# Side-chain substitutions in a nanobody against an HMA domain

The site on this HMA domain-containing protein, from unclassified Elusimicrobiota, posed a problem of mixed chemistry. Its helices were rich in glycine and alanine, which give a partner little side chain to grip, and its nonpolar patches lay among charged residues that are costly to strip of water.

Target sequence: MRITLKIKGMRCLGCKAGVENAIKLLDGVVSAEADLGTAGLKTEFDERKTSVEKIKQAVAEAGFKVE

Starting nanobody (VHH): QVQLQESGGGLVMTGGSLRLSCAVSGRTDSLYMMAWFRQAPGKEREFVSGMFWNGKYPYSADSVKDRFTISRDKTKNTVYLQMNSLKPEDTAVYYCAANDKSRRSAYGFFGAFNYWGQGTQVTVSS

A model of the two together, with the target as the first chain:
């Protein structure tokens, strides 16, 4: 499954790397790529291993907010 | 195996500063990220600041940005948290944590960290 999330508080290269890694560390995530210009995060994941809710939780646990 | 040991906690007045240290020992060649977390009484553990083990891409949570900075001494296996302009709400046990490059977790971001220190108490008084 592929989704795009809008991430509040992602304003630096460290923030981009942080949110991408927080999602990539979840089992079942294939890819995560954030764009500082749009504050968008594109992710592809295996729905049998993880979920949109677990992805949003990982983003929150890493100190960011999903809009 | 990797071991983490925090130091530098203590009692400080509002507006003061502290620098926490995390000594990292053991086999560090597989480490991927380092982070500081904290847990105040009655609250859940929360992320404070993190970076890659190579020292690149440091970032801090919005609640402490502009006040706390993570860094690493590249000649030592020591990670720091510089805490400035401390407030009573910063009172907590502070933990350093790390993970291996290959680690994945079904339990979110916190579960991805497989090495943890024992914690150091920071108390900020008014």
């Amino acid at each position: 499954m592929r989704i795009t999330l809008k991430i509040k508080g992602m304003r630096c290269l460290g923030c981009k790397a942080g949110v991408e890694n927080a999602i990539k560390l979840l089992d079942g995530v294939v890819s995560a790529e954030a764009d500082l210009g749009t504050a968008g995060l594109k992710t592809e994941f295996d729905e049998r291993k993880t979920s949109v809710e677990k992805i949003k939780q990982a983003v929150a646990e890493a100190g960011f907010k999903v809009e | 195996q990797v071991q983490l040991q925090e130091s530098g906690g203590g009692l400080v007045m509002t507006g003061g500063s502290l620098r926490l240290s995390c000594a990292v020992s053991g086999r560090t060649d597989s480490l991927y990220m380092m982070a500081w977390f904290r847990q105040a009484p009655g609250k859940e553990r929360e992320f404070v600041s993190g970076m890659f083990w190579n020292g690149k891409y440091p970032y801090s949570a919005d609640s402490v940005k502009d006040r706390f900075t993570i860094s690493r001494d590249k000649t030592k296996n020591t990670v720091y948290l510089q805490m400035n302009s401390l407030k009573p709400e910063d009172t907590a046990v502070y933990y350093c944590a790390a993970n291996d490059k290959s680690r994945r977790s079904a339990y979110g971001f916190f579960g991805a960290f497989n090495y943890w220190g024992q914690g150091t108490q920071v108390t900020v008084s008014s």

Structures and outcomes alike came from computation, not from an assay. Numbering runs sequentially along each chain rather than by an antibody scheme.

At the start, the binder's CDR2 laid Phe52, Tyr57 and Tyr59 along the target helix from Leu13 to Asn21, while CDR3 covered the target's Leu25, Glu61 and Ala62. Each variant was made from the working design, meaning the best one so far.

## F110I and G111S

In the modelled complex, the F110I and G111S variant bound more favorably than the starting design. In CDR3, Phe110 had rested against the target's Glu61. Ile110 kept that contact and added a backbone hydrogen bond to it, while the binder's Ala106 gained a backbone hydrogen bond to the target's Lys54. Position 111 made no lasting contact before or after. The loop may have settled into a better shape, though neither substitution could be credited alone. Both were carried forward.

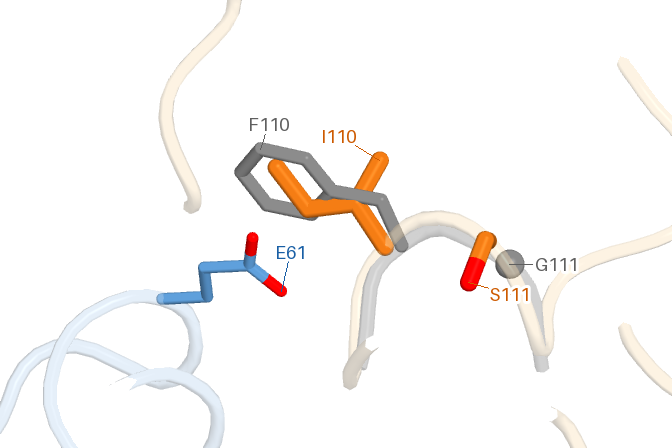
F110I and G111S beside the target's Glu61, with old side chains in gray, new ones in orange and target residues in blue. In every panel, a dashed line is a polar contact in that particular model; the text follows the consensus of the predictions, so the two can differ.

## Y57L

According to the prediction, the Y57L variant bound far worse than the working design. Tyr57 in CDR2 had covered the target's Leu13, Gly14 and Ala17, and with leucine the binder could not be placed reliably. A flat ring probably suited this shallow stretch of helix better than a shorter, branched side chain.

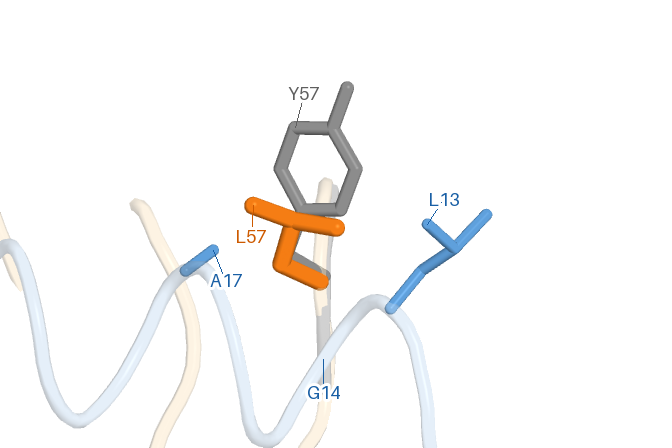
Y57L overlaid on the earlier pose, with the target's Leu13, Gly14 and Ala17.

## N99Q and R103K

Together, N99Q and R103K greatly weakened predicted binding. Both original CDR3 residues had only grazed the target's Leu25, yet the variant had no dependable binding geometry. Such light contacts did not explain the loss, and the pair was dropped.

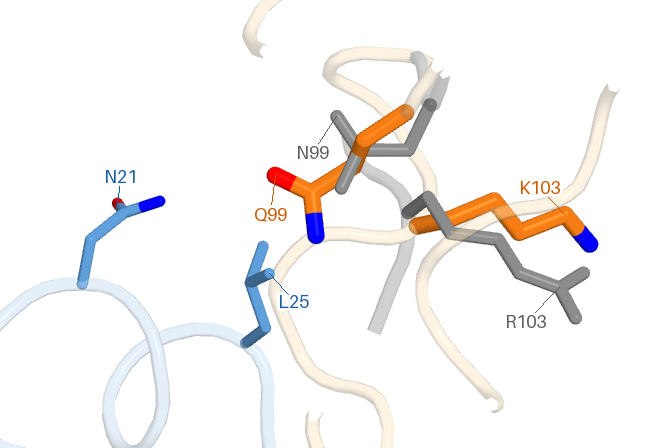
N99Q and R103K overlaid on the earlier pose, near the target's Asn21 and Leu25.

## R103Y

The prediction for R103Y was essentially no change in binding. Tyrosine brushed the target's Leu25 as lightly as arginine had, suggesting that the binder did not need a positive charge here. The working design kept Arg103.

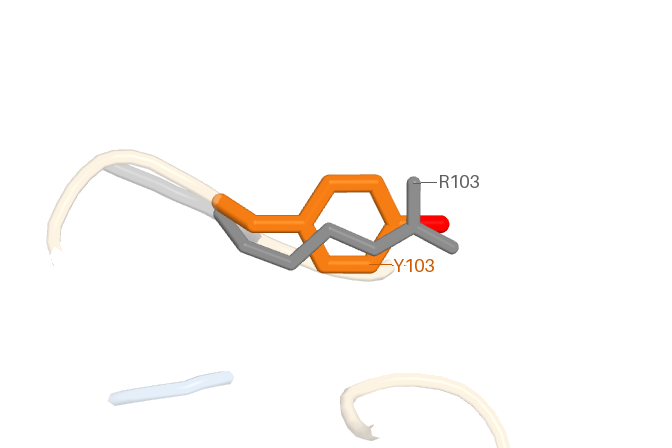
R103Y in the binder, with no target residue near enough to draw.

## F109Q

Against the working design, F109Q was predicted to give a much poorer binder. Phe109 in CDR3 had bridged the target's helices, touching Ala22, Leu25, Ala58, Glu61 and Ala62 and making a backbone hydrogen bond to Glu61. The variant yielded no trustworthy complex. A polar amide was presumably a poor replacement for a ring in this largely nonpolar hollow.

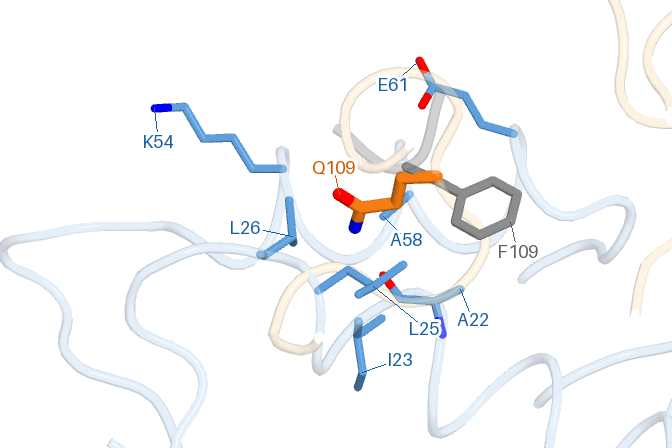
F109Q overlaid on the earlier pose, among target residues including Ala22, Leu25, Ala58 and Glu61.

## Y32H and N99E

When modelled with the target, the Y32H and N99E variant bound far less favorably than the working design. Tyr32 in CDR1 had hydrogen-bonded to the target's Asn21 and leaned on both Asn21 and Leu25, while the binder's Asn99 had skimmed that same leucine. The new contacts could not be established. A charge beside nonpolar surface may have been costly, but the two effects could not be separated.

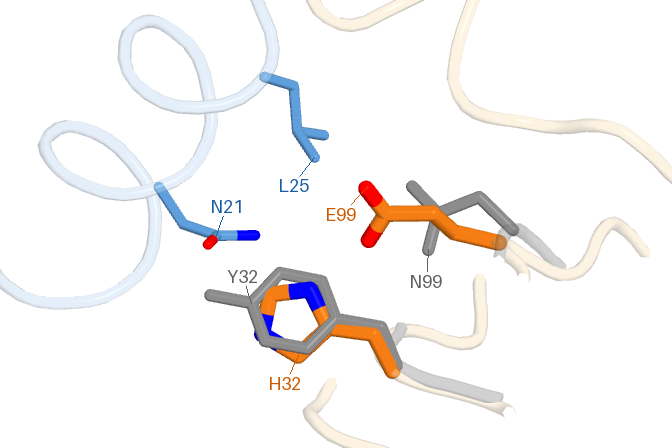
Y32H and N99E overlaid on the earlier pose, with the target's Asn21 and Leu25.

## Y59A

By the prediction, the Y59A variant bound much worse than the working design. Tyr59 in CDR2 had lain across the target's Gly14, Cys15, Gly18 and Phe64 and hydrogen-bonded to the backbone of its Ala62. With alanine, no convincing arrangement emerged. Glycines leave room for a ring to approach a helix closely, and a methyl group probably left that space empty.

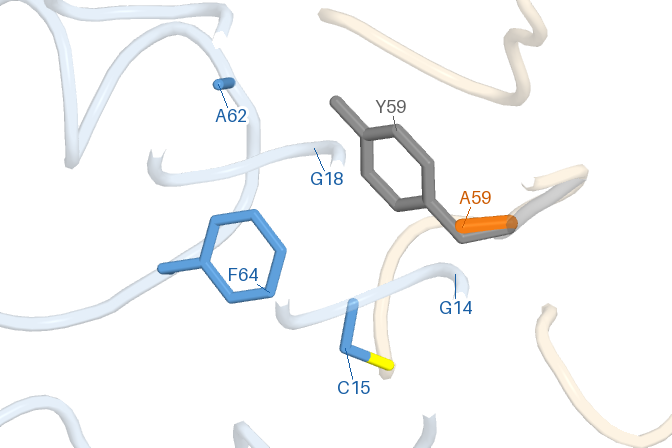
Y59A overlaid on the earlier pose, with the target's Gly14, Cys15, Gly18, Ala62 and Phe64.

## R103L, S105V and F109I

Combining R103L, S105V and F109I sharply weakened computed binding. In CDR3, Arg103 had been peripheral, Ser105 had paired its backbone with that of the target's Leu25 and Asp27, and Phe109 had filled the hollow between the helices. The variant's placement was uncertain. Loss of the ring was a plausible cause, although a branched valine could also have disturbed the backbone pairing.

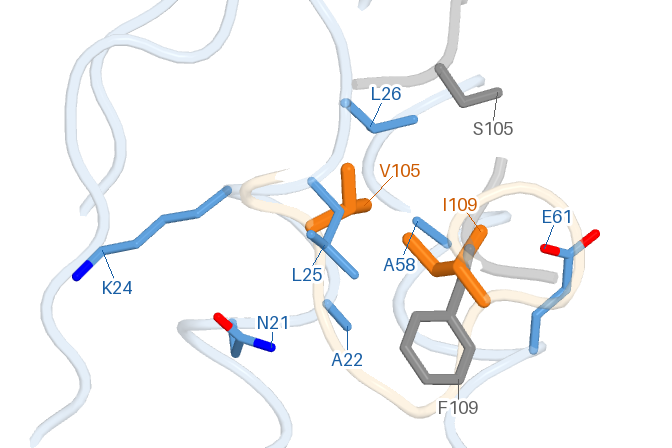
F109I and S105V overlaid on the earlier pose, with target residues including Ala22, Lys24, Leu25 and Glu61.

## N99V

For N99V, the predicted result was a gain in binding. Like asparagine, valine at this CDR3 position made only glancing contact with the target's Leu25, so the contacts did not account for the improvement. A compact nonpolar residue may have suited the neighboring leucine or steadied the base of the loop. Val99 joined Ile110 and Ser111 in the working design.

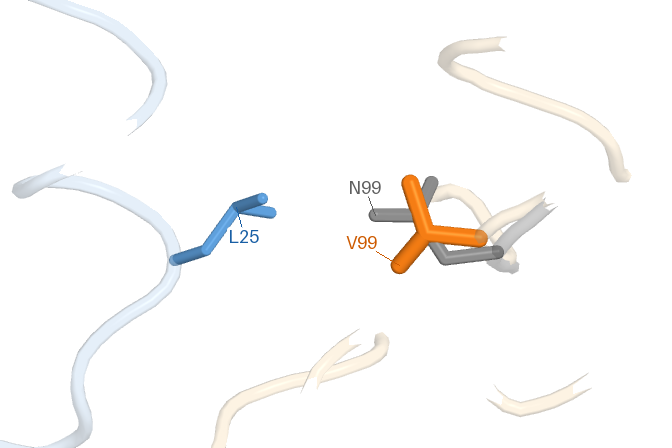
N99V beside the target's Leu25.

## Y32L, S105T and S111Y

Relative to the working design, Y32L, S105T and S111Y were expected to leave a far poorer binder. The binder's Tyr32 had contacted the target's Asn21 and Leu25, its Ser105 had bonded to the target backbone, and its Ser111 had lacked a steady partner. With no reliable model of the new complex, the loss could not be traced to any one substitution.

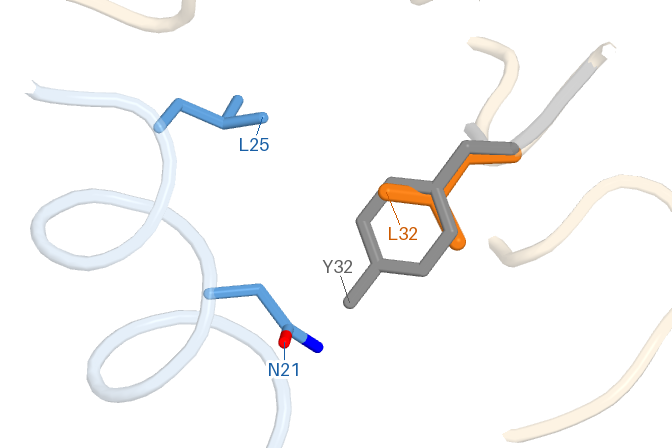
Y32L overlaid on the earlier pose, with the target's Asn21 and Leu25.

## F52V and A112E

In the computed complex, the F52V and A112E variant bound much less favorably than the working design. Phe52 in CDR2 had rested on the target's Asn21, and Ala112 in CDR3 on the target's Leu25. The variant found no well-defined position. Removing the ring, bringing a carboxylate against the leucine, or both could have been responsible.

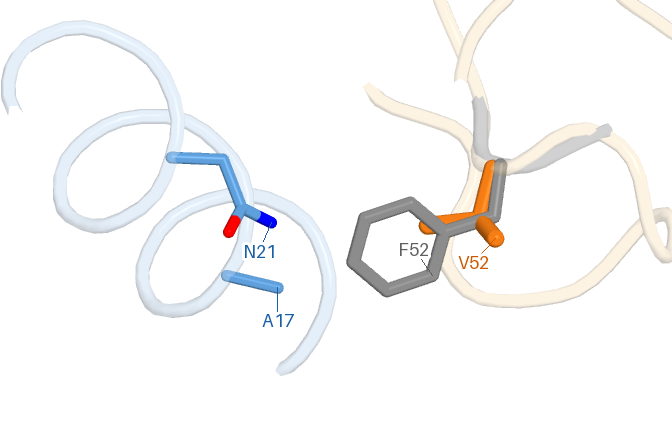
F52V overlaid on the earlier pose, with the target's Ala17 and Asn21.

## Y59F, R103K and F109M

The prediction had the Y59F, R103K and F109M variant binding far worse than the working design. The binder lost the Tyr59 hydroxyl, the likely donor to the target's Ala62 backbone, and traded the rigid Phe109 ring for a flexible chain. Its position 103 stayed positive. The resulting contacts were uncertain, and although the loss resembled others involving Phe109, no single cause was isolated.

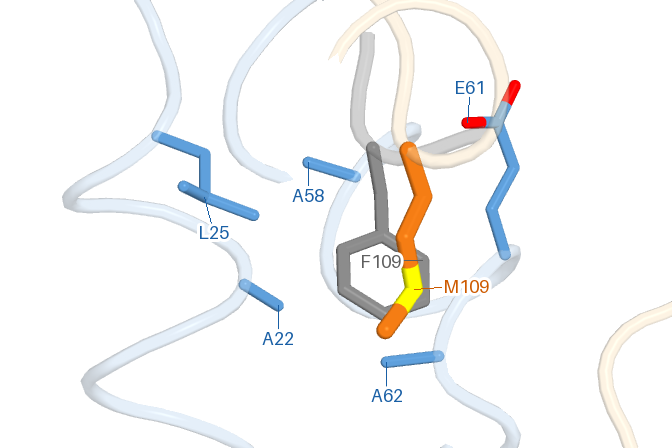
F109M among the target's Ala22, Leu25, Ala58, Glu61 and Ala62.

## K101I

K101I left predicted binding about the same. Neither lysine nor isoleucine at this CDR3 position engaged the target consistently, which probably explained the indifference. The working design retained Lys101.

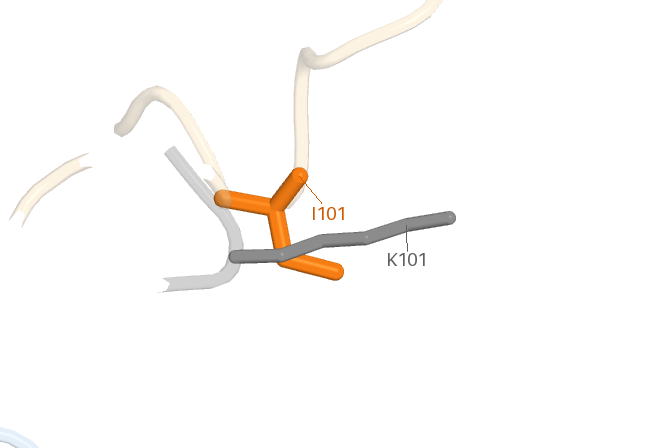
K101I in the binder, with no target residue close enough to show.

## Y32Q and F109M

The computed outcome for Y32Q with F109M was a large loss of binding. The binder gave up one ring beside the target's Asn21 and Leu25 and another between the target's helices, and it could no longer be positioned with confidence. Methionine may have filled the hollow poorly, but it was never tested alone.

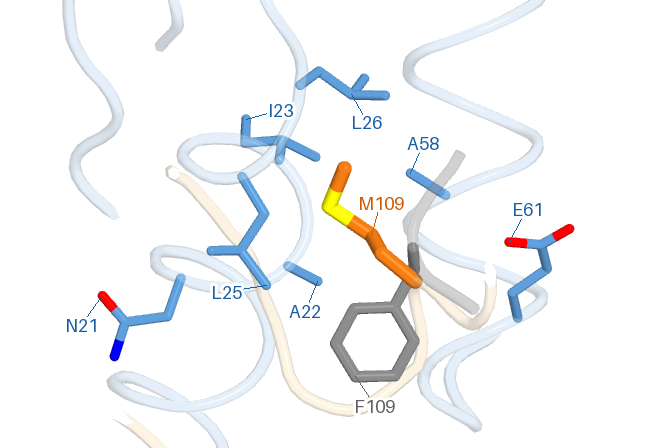
F109M overlaid on the earlier pose, with target residues including Ala22, Leu25, Ala58 and Glu61.

## Y32E

Against the working design, Y32E was predicted to leave binding roughly unchanged. Tyrosine's hydrogen bond to the target's Asn21 and its packing on Asn21 and Leu25 gave way to a faint touch on Asn21. The bond from the binder's Tyr59 to the target's Ala62 backbone also disappeared. These interactions therefore looked dispensable, which pointed suspicion at the accompanying substitutions in earlier Tyr32 variants. Y32E was not adopted.

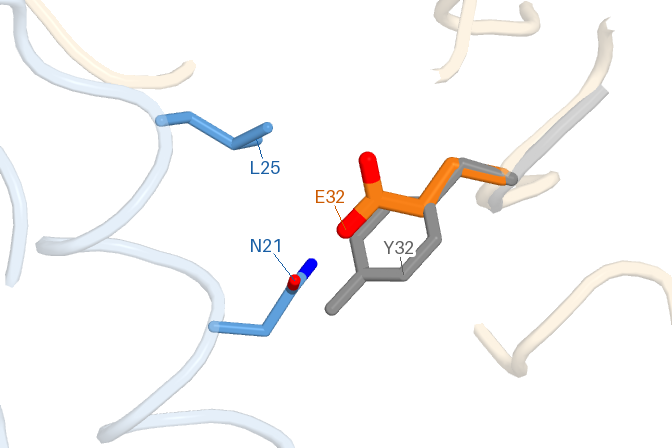
Y32E near the target's Asn21 and Leu25.

## L31N, K101I and Y107D

Modelled with the target, the L31N, K101I and Y107D variant bound more favorably than the working design. Position 31 in CDR1 still had no steady contact. In CDR3, Ile101 now grazed the target's Asn21 and Leu25. Asp107 kept tyrosine's light touch on the target's Leu26 and also approached its Lys54, perhaps through charge attraction.

Elsewhere, the binder's Ala106 gained backbone-to-backbone hydrogen bonds with the target's Leu25 and Asp27, while the binder's Tyr32 lost its hydrogen bond and packing. Because K101I alone had been neutral, the gain probably required at least one of the other substitutions. All three were kept.

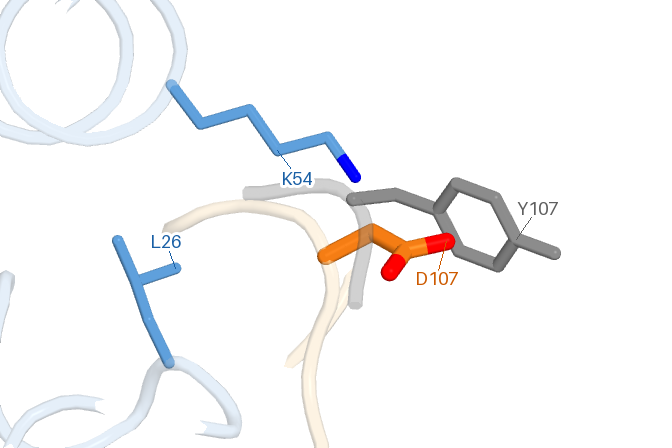
Y107D beside the target's Leu26 and Lys54.

## The design with L31N, N99V, K101I, Y107D, F110I and G111S

This last variant was the best overall. It was predicted to bind far better than the starting nanobody, with moderate confidence in the modelled interface.

Final sequence: QVQLQESGGGLVMTGGSLRLSCAVSGRTDSNYMMAWFRQAPGKEREFVSGMFWNGKYPYSADSVKDRFTISRDKTKNTVYLQMNSLKPEDTAVYYCAAVDISRRSADGFISAFNYWGQGTQVTVSS

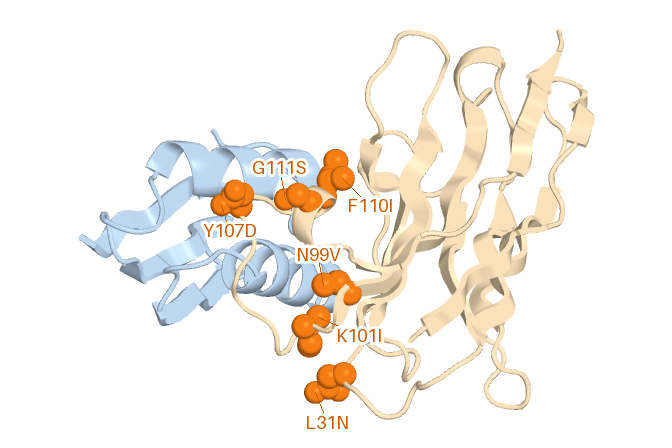
The whole final complex, with the target in pale blue, the binder in pale orange and side chains that differ from the start as orange spheres.

The predictions favored aromatic rings over the target's small helical residues. The binder's Tyr57 and Tyr59 covered the glycine-rich stretch, and its Phe109 sat between the helices. Single substitutions supported each of these, whereas Phe52 was changed only as part of a pair.

Around the target's Leu25, the favored binder had small nonpolar side chains, Val99 and Ala112. Its CDR3 also made backbone hydrogen bonds through Ser105, Ala106 and Ile110, which suggested that loop shape mattered alongside packing. Binder positions 32, 101 and 103 each tolerated a very different side chain.

The predictions argued against replacing the rings at binder positions 57, 59 and 109, since every variant that did so fared far worse, even with a nonpolar replacement. More tentatively, because they appeared only in combinations, longer polar residues at 99, branched residues at 105 and glutamate at 112 were also choices to avoid.